Tuning a helical minibinder against a phage integrase family protein

A lysine on one helix of the target, a phage integrase family protein from Flavobacteriaceae, offered the starting binder both a charged tip to pair with and a hydrocarbon stem to lean on. The binder was a 63-residue minibinder. All structures and effects on binding described here came from computation, and none was measured in an experiment.

Target sequence: MPVVLSKAEVRTFLKAPIYLKHRLMLGMLYGCGLRSYELCALRLCDVDFDRQTVFVKKQKGKVDRYLPLGKHLARGLKKHIATESPRTFLFNSQVTDNGAPRPITTTGIQWVIKENRGKVNTHKTITAHCLRHTYATHLLEAGLNIISLKELLGHAFIETTLVYLHVANTGSSHKFSPLDTLFE

Starting binder: MTKREQFRELLEEGDPKAIARFLAGVLTQGTEKEVEEFTDAYDRIYKSSKNPKEALEKLKAWA

The predicted pose of the binder on its target:
Amino acid sequence: MPVVLSKAEVRTFLKAPIYLKHRLMLGMLYGCGLRSYELCALRLCDVDFDRQTVFVKKQKGKVDRYLPLGKHLARGLKKHIATESPRTFLFNSQVTDNGAPRPITTTGIQWVIKENRGKVNTHKTITAHCLRHTYATHLLEAGLNIISLKELLGHAFIETTLVYLHVANTGSSHKFSPLDTLFE
Amino acid sequence: MTKREQFRELLEEGDPKAIARFLAGVLTQGTEKEVEEFTDAYDRIYKSSKNPKEALEKLKAWA
């Protein structure tokens, strides 16, 4: 059985990094259930603050998905954008490619997790996958149906486009962010 | 042991948090085939069931 963090452990871990950028990277992994490479590829244009959504481009053979963006993440992301002025990618490496912006890497995400997981009083090994698994577990415990979770995690096929449209039309998927329940 | 066999054991034990943790593991770590197998079964069974008790019995029989 994969490792699952408690809500208290998540709250402590997400606040552990010194830098806002790093706190937001961890917050996106847990709050939106992203895979590491999805976070690396996330662009400024993929975040819609008015609709409170995050667009995640599909990997080969799957469908694009829209994820709810919680109010705490949205507030932090606005501050990040205002202070860092990122270009193209929401999160950029400090190392550029001849002056061109480069996105963060999965290795960089792993480093942020490793540098901060010792600040949590737990025997559990915290990884990027652990945060995504914890997101999924917390949503199911809170009563999200498994079909909605399948779509939030990016498992929908083209033939299930009608189910995807149903979730969007009901609006229920836009209201589920685990970060919003951490501060209830 | 297969994920389906493991799920059967968890259903017999009846701990809702253990079942949720397992299903989250299927969706985050499972193969595409495993994800489809479990989610198709869940969707079909809950749509054809009149109450949660009936759905649970059908899940146990499916597993």

The first variant combined L23F, L27Y and T28I on binder helix 2. Leu23 had touched target Ile146, Leu27 had nestled against target Ile146, Leu149 and Leu153, and Thr28 had met target Arg132 and hydrogen-bonded to His133. Predicted engagement fell far below that of the start. Tyr27 and Ile28 reached more target residues, but the His133 bond disappeared. The extra bulk may have fitted poorly, though no single edit could be blamed.

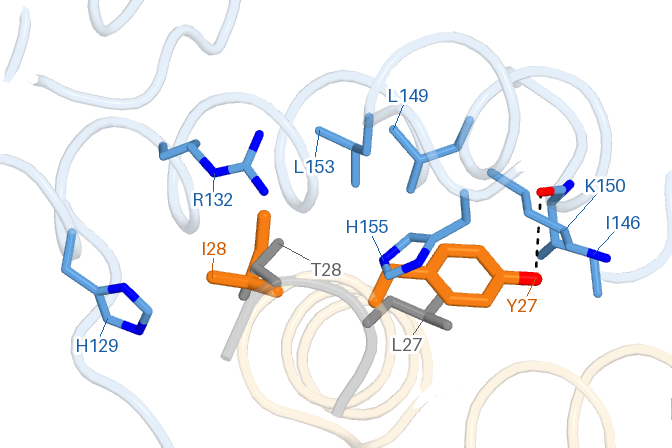
L27Y and T28I near target Arg132, Ile146 and Leu153, with old side chains gray, new ones orange and target residues blue. These views use one predicted model apiece and draw its polar contacts as dashes; the text follows the consensus of the predictions, so the two can differ.

T39M, on binder helix 3, replaced a threonine that touched target Ile146 and hydrogen-bonded to that lysine, Lys150. Scoring placed it far below the start. Met39 touched both without the hydrogen bond, and binder Asp43 left target Ile147 while binder Glu36 lost its salt bridge to Lys150. The longer side chain probably crowded its neighbors.

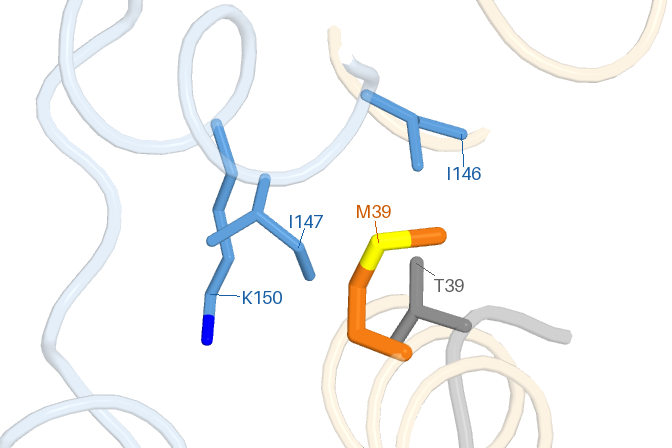
T39M beside target Ile146, Ile147 and Lys150.

Next came Q6V, R21Y and T39L. Besides Thr39, these changed binder Gln6, which had no lasting contact, and Arg21, which lay against target Met1 and Val4 and hydrogen-bonded to the Pro2 backbone. The variant was predicted to bind much more weakly. It could not be placed reliably on the target, leaving the cause open.

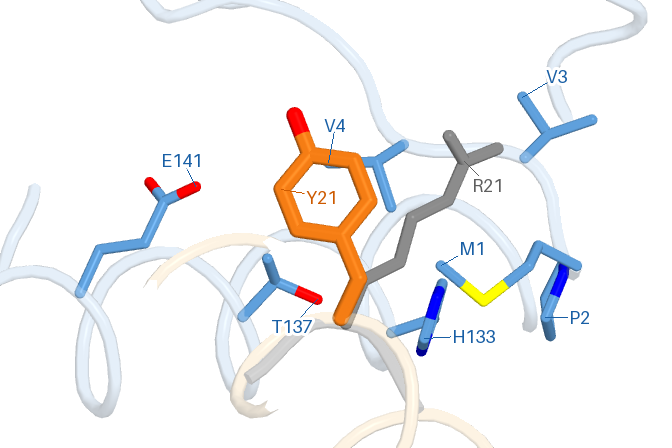
R21Y near target Met1, Pro2 and Val4.

R21V, L27W and D43L changed the same arginine, the nestled leucine and the aspartate resting on target Ile147. A large loss in affinity was predicted. No dependable complex emerged; tryptophan may have been too large, but it was not tested alone.

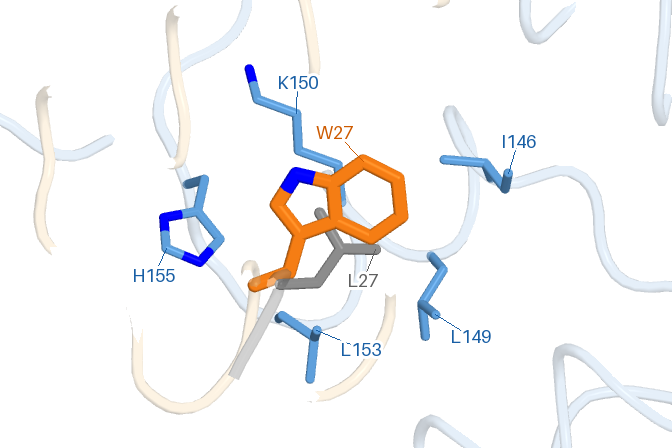
L27W among target Ile146, Leu149 and Leu153.

E32Q neutralized a binder glutamate that formed a salt bridge with target Lys62 and a hydrogen bond with His155. Modelled engagement was comparable to the start, and the edit was not kept. Gln32 only grazed those partners, while binder Ala20 gained contact with target Leu140. The charge pair was perhaps worth little.

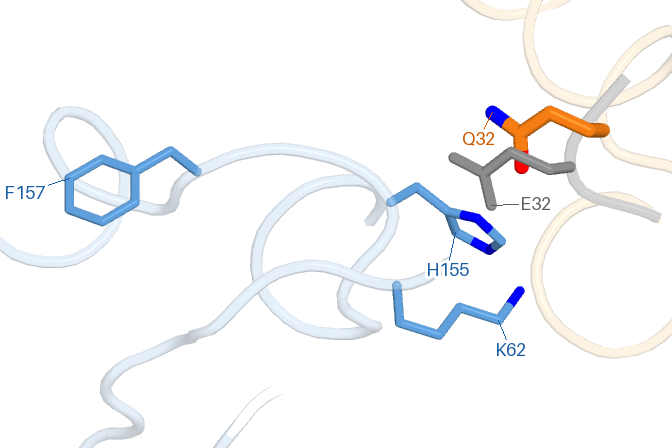
E32Q near target Lys62 and His155.

A24I and E36K altered the binder alanine lying against target Ala136 and Thr137 and the glutamate paired with target Lys150. The calculation put the pair far below the start, with no trustworthy binding geometry. Either crowding at position 24 or repulsion between lysines could explain that.

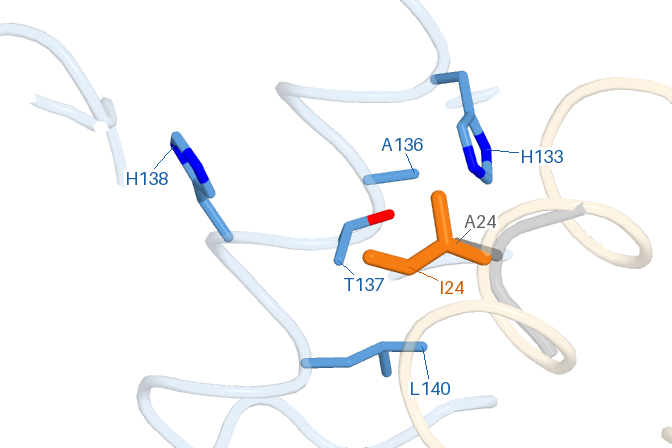
A24I laid onto the earlier design's pose, beside target Ala136 and Thr137.

L27A shortened the binder leucine facing target Ile146, Leu149 and Leu153. This variant was expected to bind far more weakly, and its position on the target became uncertain. As a lone edit, it suggested that covering this hydrophobic patch took more than a methyl group.

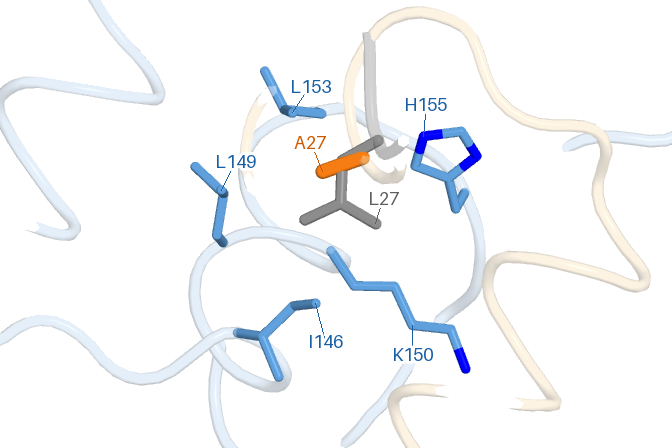
L27A facing target Ile146, Leu149 and Leu153.

A20E, E36R and Y42Q came together. Binder Ala20 had brushed target Leu140 and Glu141, Glu36 had paired with target Lys150, and Tyr42 had leaned on target Ile146. Predicted affinity dropped sharply, and no convincing complex formed. Like charges near Glu141 and Lys150, or lost aromatic packing, were plausible causes.

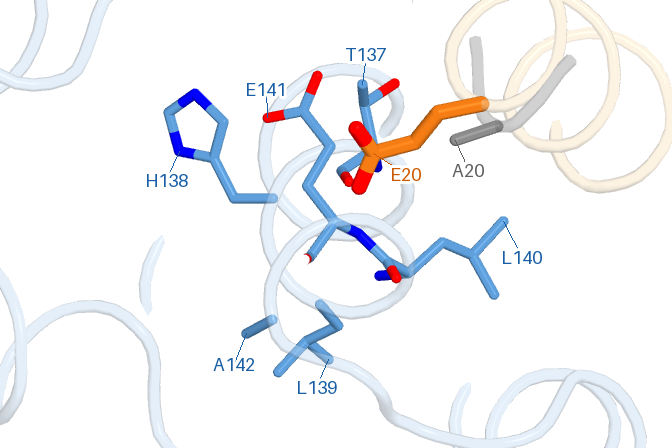
A20E superimposed on the earlier design's pose, near target Leu140 and Glu141.

E36D, T39A and N51S shortened the binder glutamate and threonine that engaged target Lys150, plus a loop asparagine without a regular partner. Computed engagement improved, making this the best design so far, and all three edits were carried forward. Asp36 kept the salt bridge and Ala39 still touched target Ile146. Binder Leu27, Thr28 and Asp43 gained contacts with target Lys150, Leu153 and Asn145, respectively. Smaller side chains may have let the helices settle closer, though the credit belonged to the set.

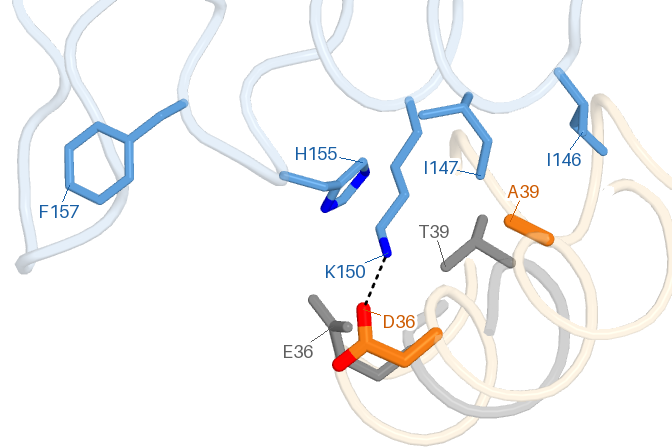
T39A and E36D beside target Ile146 and Lys150.

On that background, G25T and T28Q enlarged a binder glycine that skimmed target Pro2 and His133 and the threonine now against target Arg132 and Leu153. Scoring put them far below the best design so far. With no reliable placement to inspect, a shortage of room along helix 2 was only a guess.

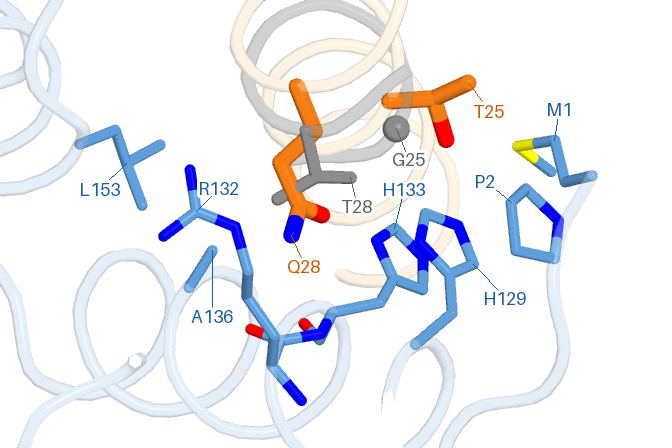
T28Q and G25T near target Pro2, Arg132, His133 and Leu153.

R21P, L27V and E32Q changed the binder residues facing the target's N-terminus, hydrophobic patch and His155, respectively. Binding was predicted to be weaker. Pro21 touched target Val4 and Thr137 and made a backbone hydrogen bond to His133, Val27 held the patch but lost target Lys150, and Gln32 scarcely reached His155. Valine's shorter reach or proline's strain on the helix may have contributed.

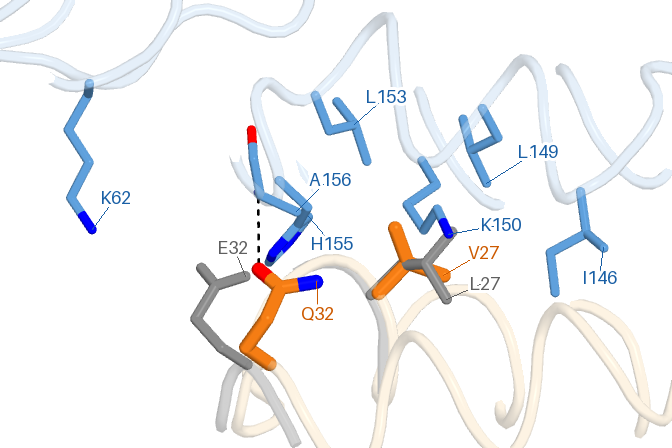
L27V and E32Q near target Lys62, Leu149, Lys150 and His155.

R21A alone removed the binder arginine that lay along target Met1, Pro2 and Val4. Predicted affinity rose, and the edit joined the best design so far. Ala21 gave up those contacts, and its backbone hydrogen-bonded to target His133. A small, helix-favoring residue perhaps seated this stretch better than a long, flexible one.

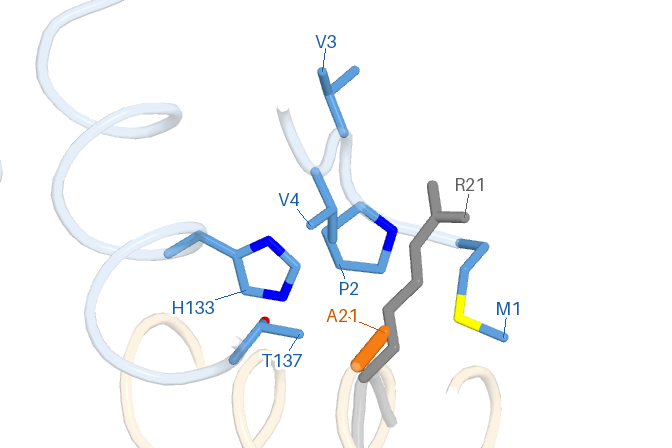
R21A near target Met1, Pro2, Val4 and His133.

E12D shortened a glutamate on binder helix 1 that had no persistent target contact. Modelled engagement stayed about the same, and the edit was dropped. Asp12 found no partner either, as might be expected of a conservative change away from the interface.

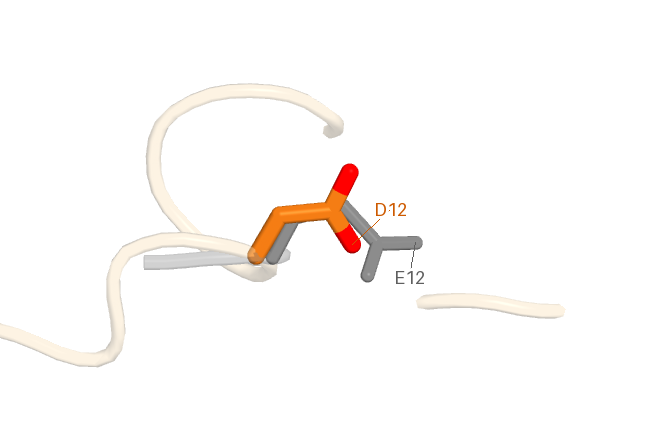
E12D, with no target residue close enough to draw.

A21M, T28R and D40R followed. Binder Ala21 had its backbone bond to target His133, Thr28 sat against target Arg132 and Leu153, and Asp40 by then formed a salt bridge with target Lys150. The computed ranking was far below the best design so far, without a credible bound arrangement. Both new arginines may have been repelled by the target's positive charges.

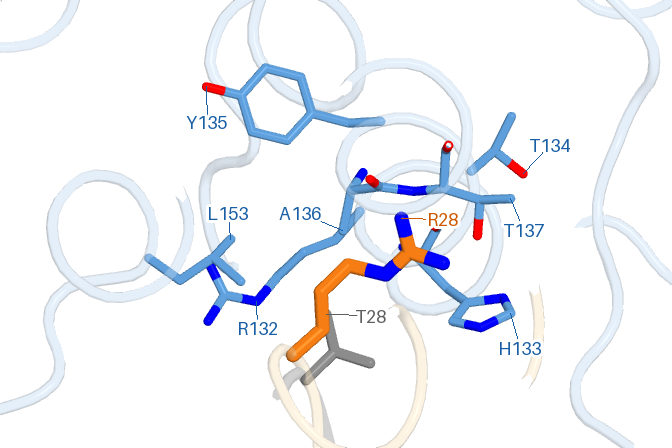
T28R overlaid on the earlier design's pose, near target Arg132 and Leu153.

A24H put a ring where the binder's methyl group had met target Ala136 and Thr137. Much weaker binding was predicted, and the binder had no well-defined position. Together with the earlier variant containing Ile24, this suggested that the helices approached too closely here for a large side chain.

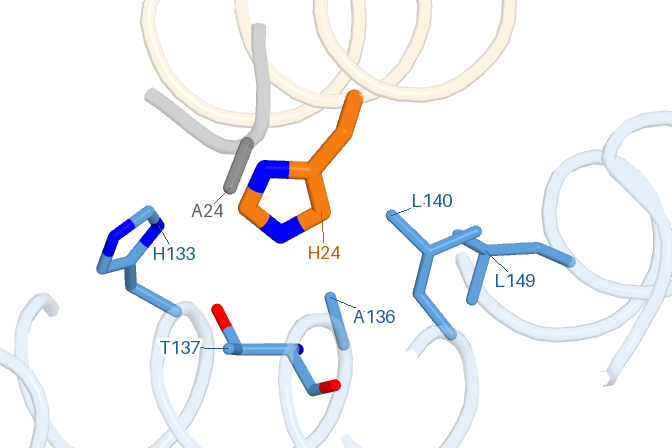
A24H beside target Ala136, Thr137 and Leu140.

V35L lengthened the binder valine resting on target Lys150 and His155. The expected loss in affinity was large. Leu35 kept only His155 and the binder shifted, pulling its Ala39 off target Ile146 and picking up contacts with target Ser177 and Phe183. One extra carbon and a moved branch point apparently upset the fit.

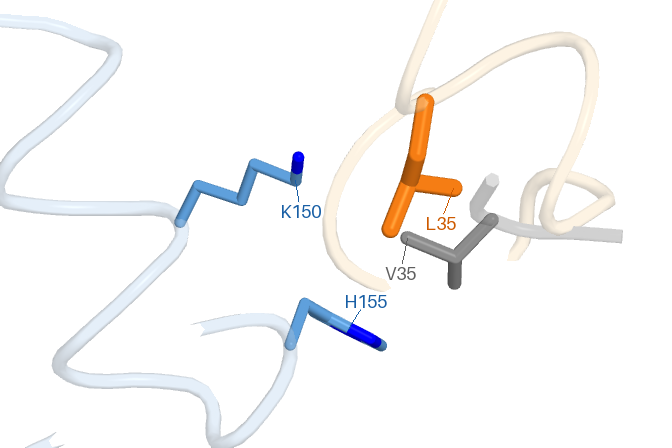
V35L beside target Lys150 and His155.

E9L and Y46Q changed residues on binder helices 1 and 3, neither in sustained contact with the target. Predicted engagement improved over the best design so far, and both edits were kept. Neither new residue gained a steady partner, and binder Gln29 lost its hold on target His129, so the contacts did not explain the gain.

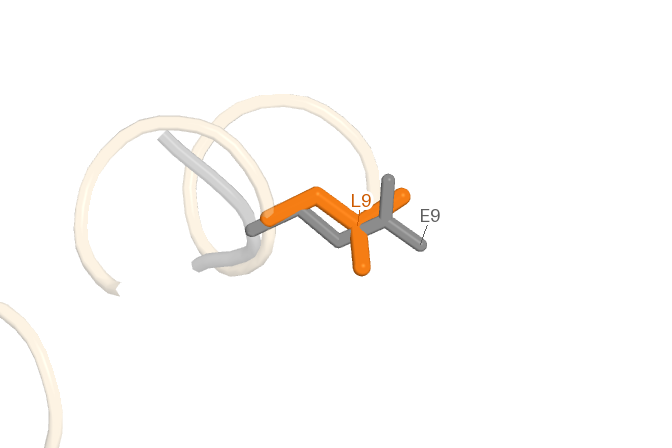
E9L, with no target residue near enough to show.

That variant was the best overall, carrying E9L, R21A, E36D, T39A, Y46Q and N51S, and its predicted binding was far better than that of the start.

Final binder: MTKREQFRLLLEEGDPKAIAAFLAGVLTQGTEKEVDEFADAYDRIQKSSKSPKEALEKLKAWA

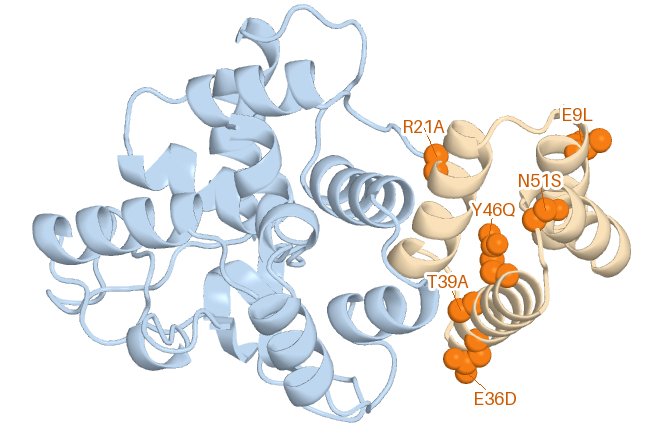
The whole final complex, with the target pale blue, the binder pale orange and side chains that differ from the start as orange spheres.

For this target, the predictions favored a medium-sized hydrophobic anchor with compact neighbors. Binder Leu27 covered target Ile146, Leu149, Lys150 and Leu153 while its backbone bonded to His155, and binder Leu23, Ala39 and Tyr42 added packing around Ile146. The preferred helix 2 presented small side chains, Ala21, Ala24, Gly25 and Thr28, to the target helix running from Arg132 to Thr137. On binder helix 3, the favored arrangement was a compact Val35, acidic Asp36 and Asp40 paired with target Lys150, and Asp43 against target Asn145 and Ile147.

Single edits argued against cutting binder Leu27 back to alanine or adding bulk at positions 24, 35 and 39. Combined edits argued, less firmly, against aromatics at 27, larger residues at 25 and 28, and positive charges facing target Lys150 or Arg132.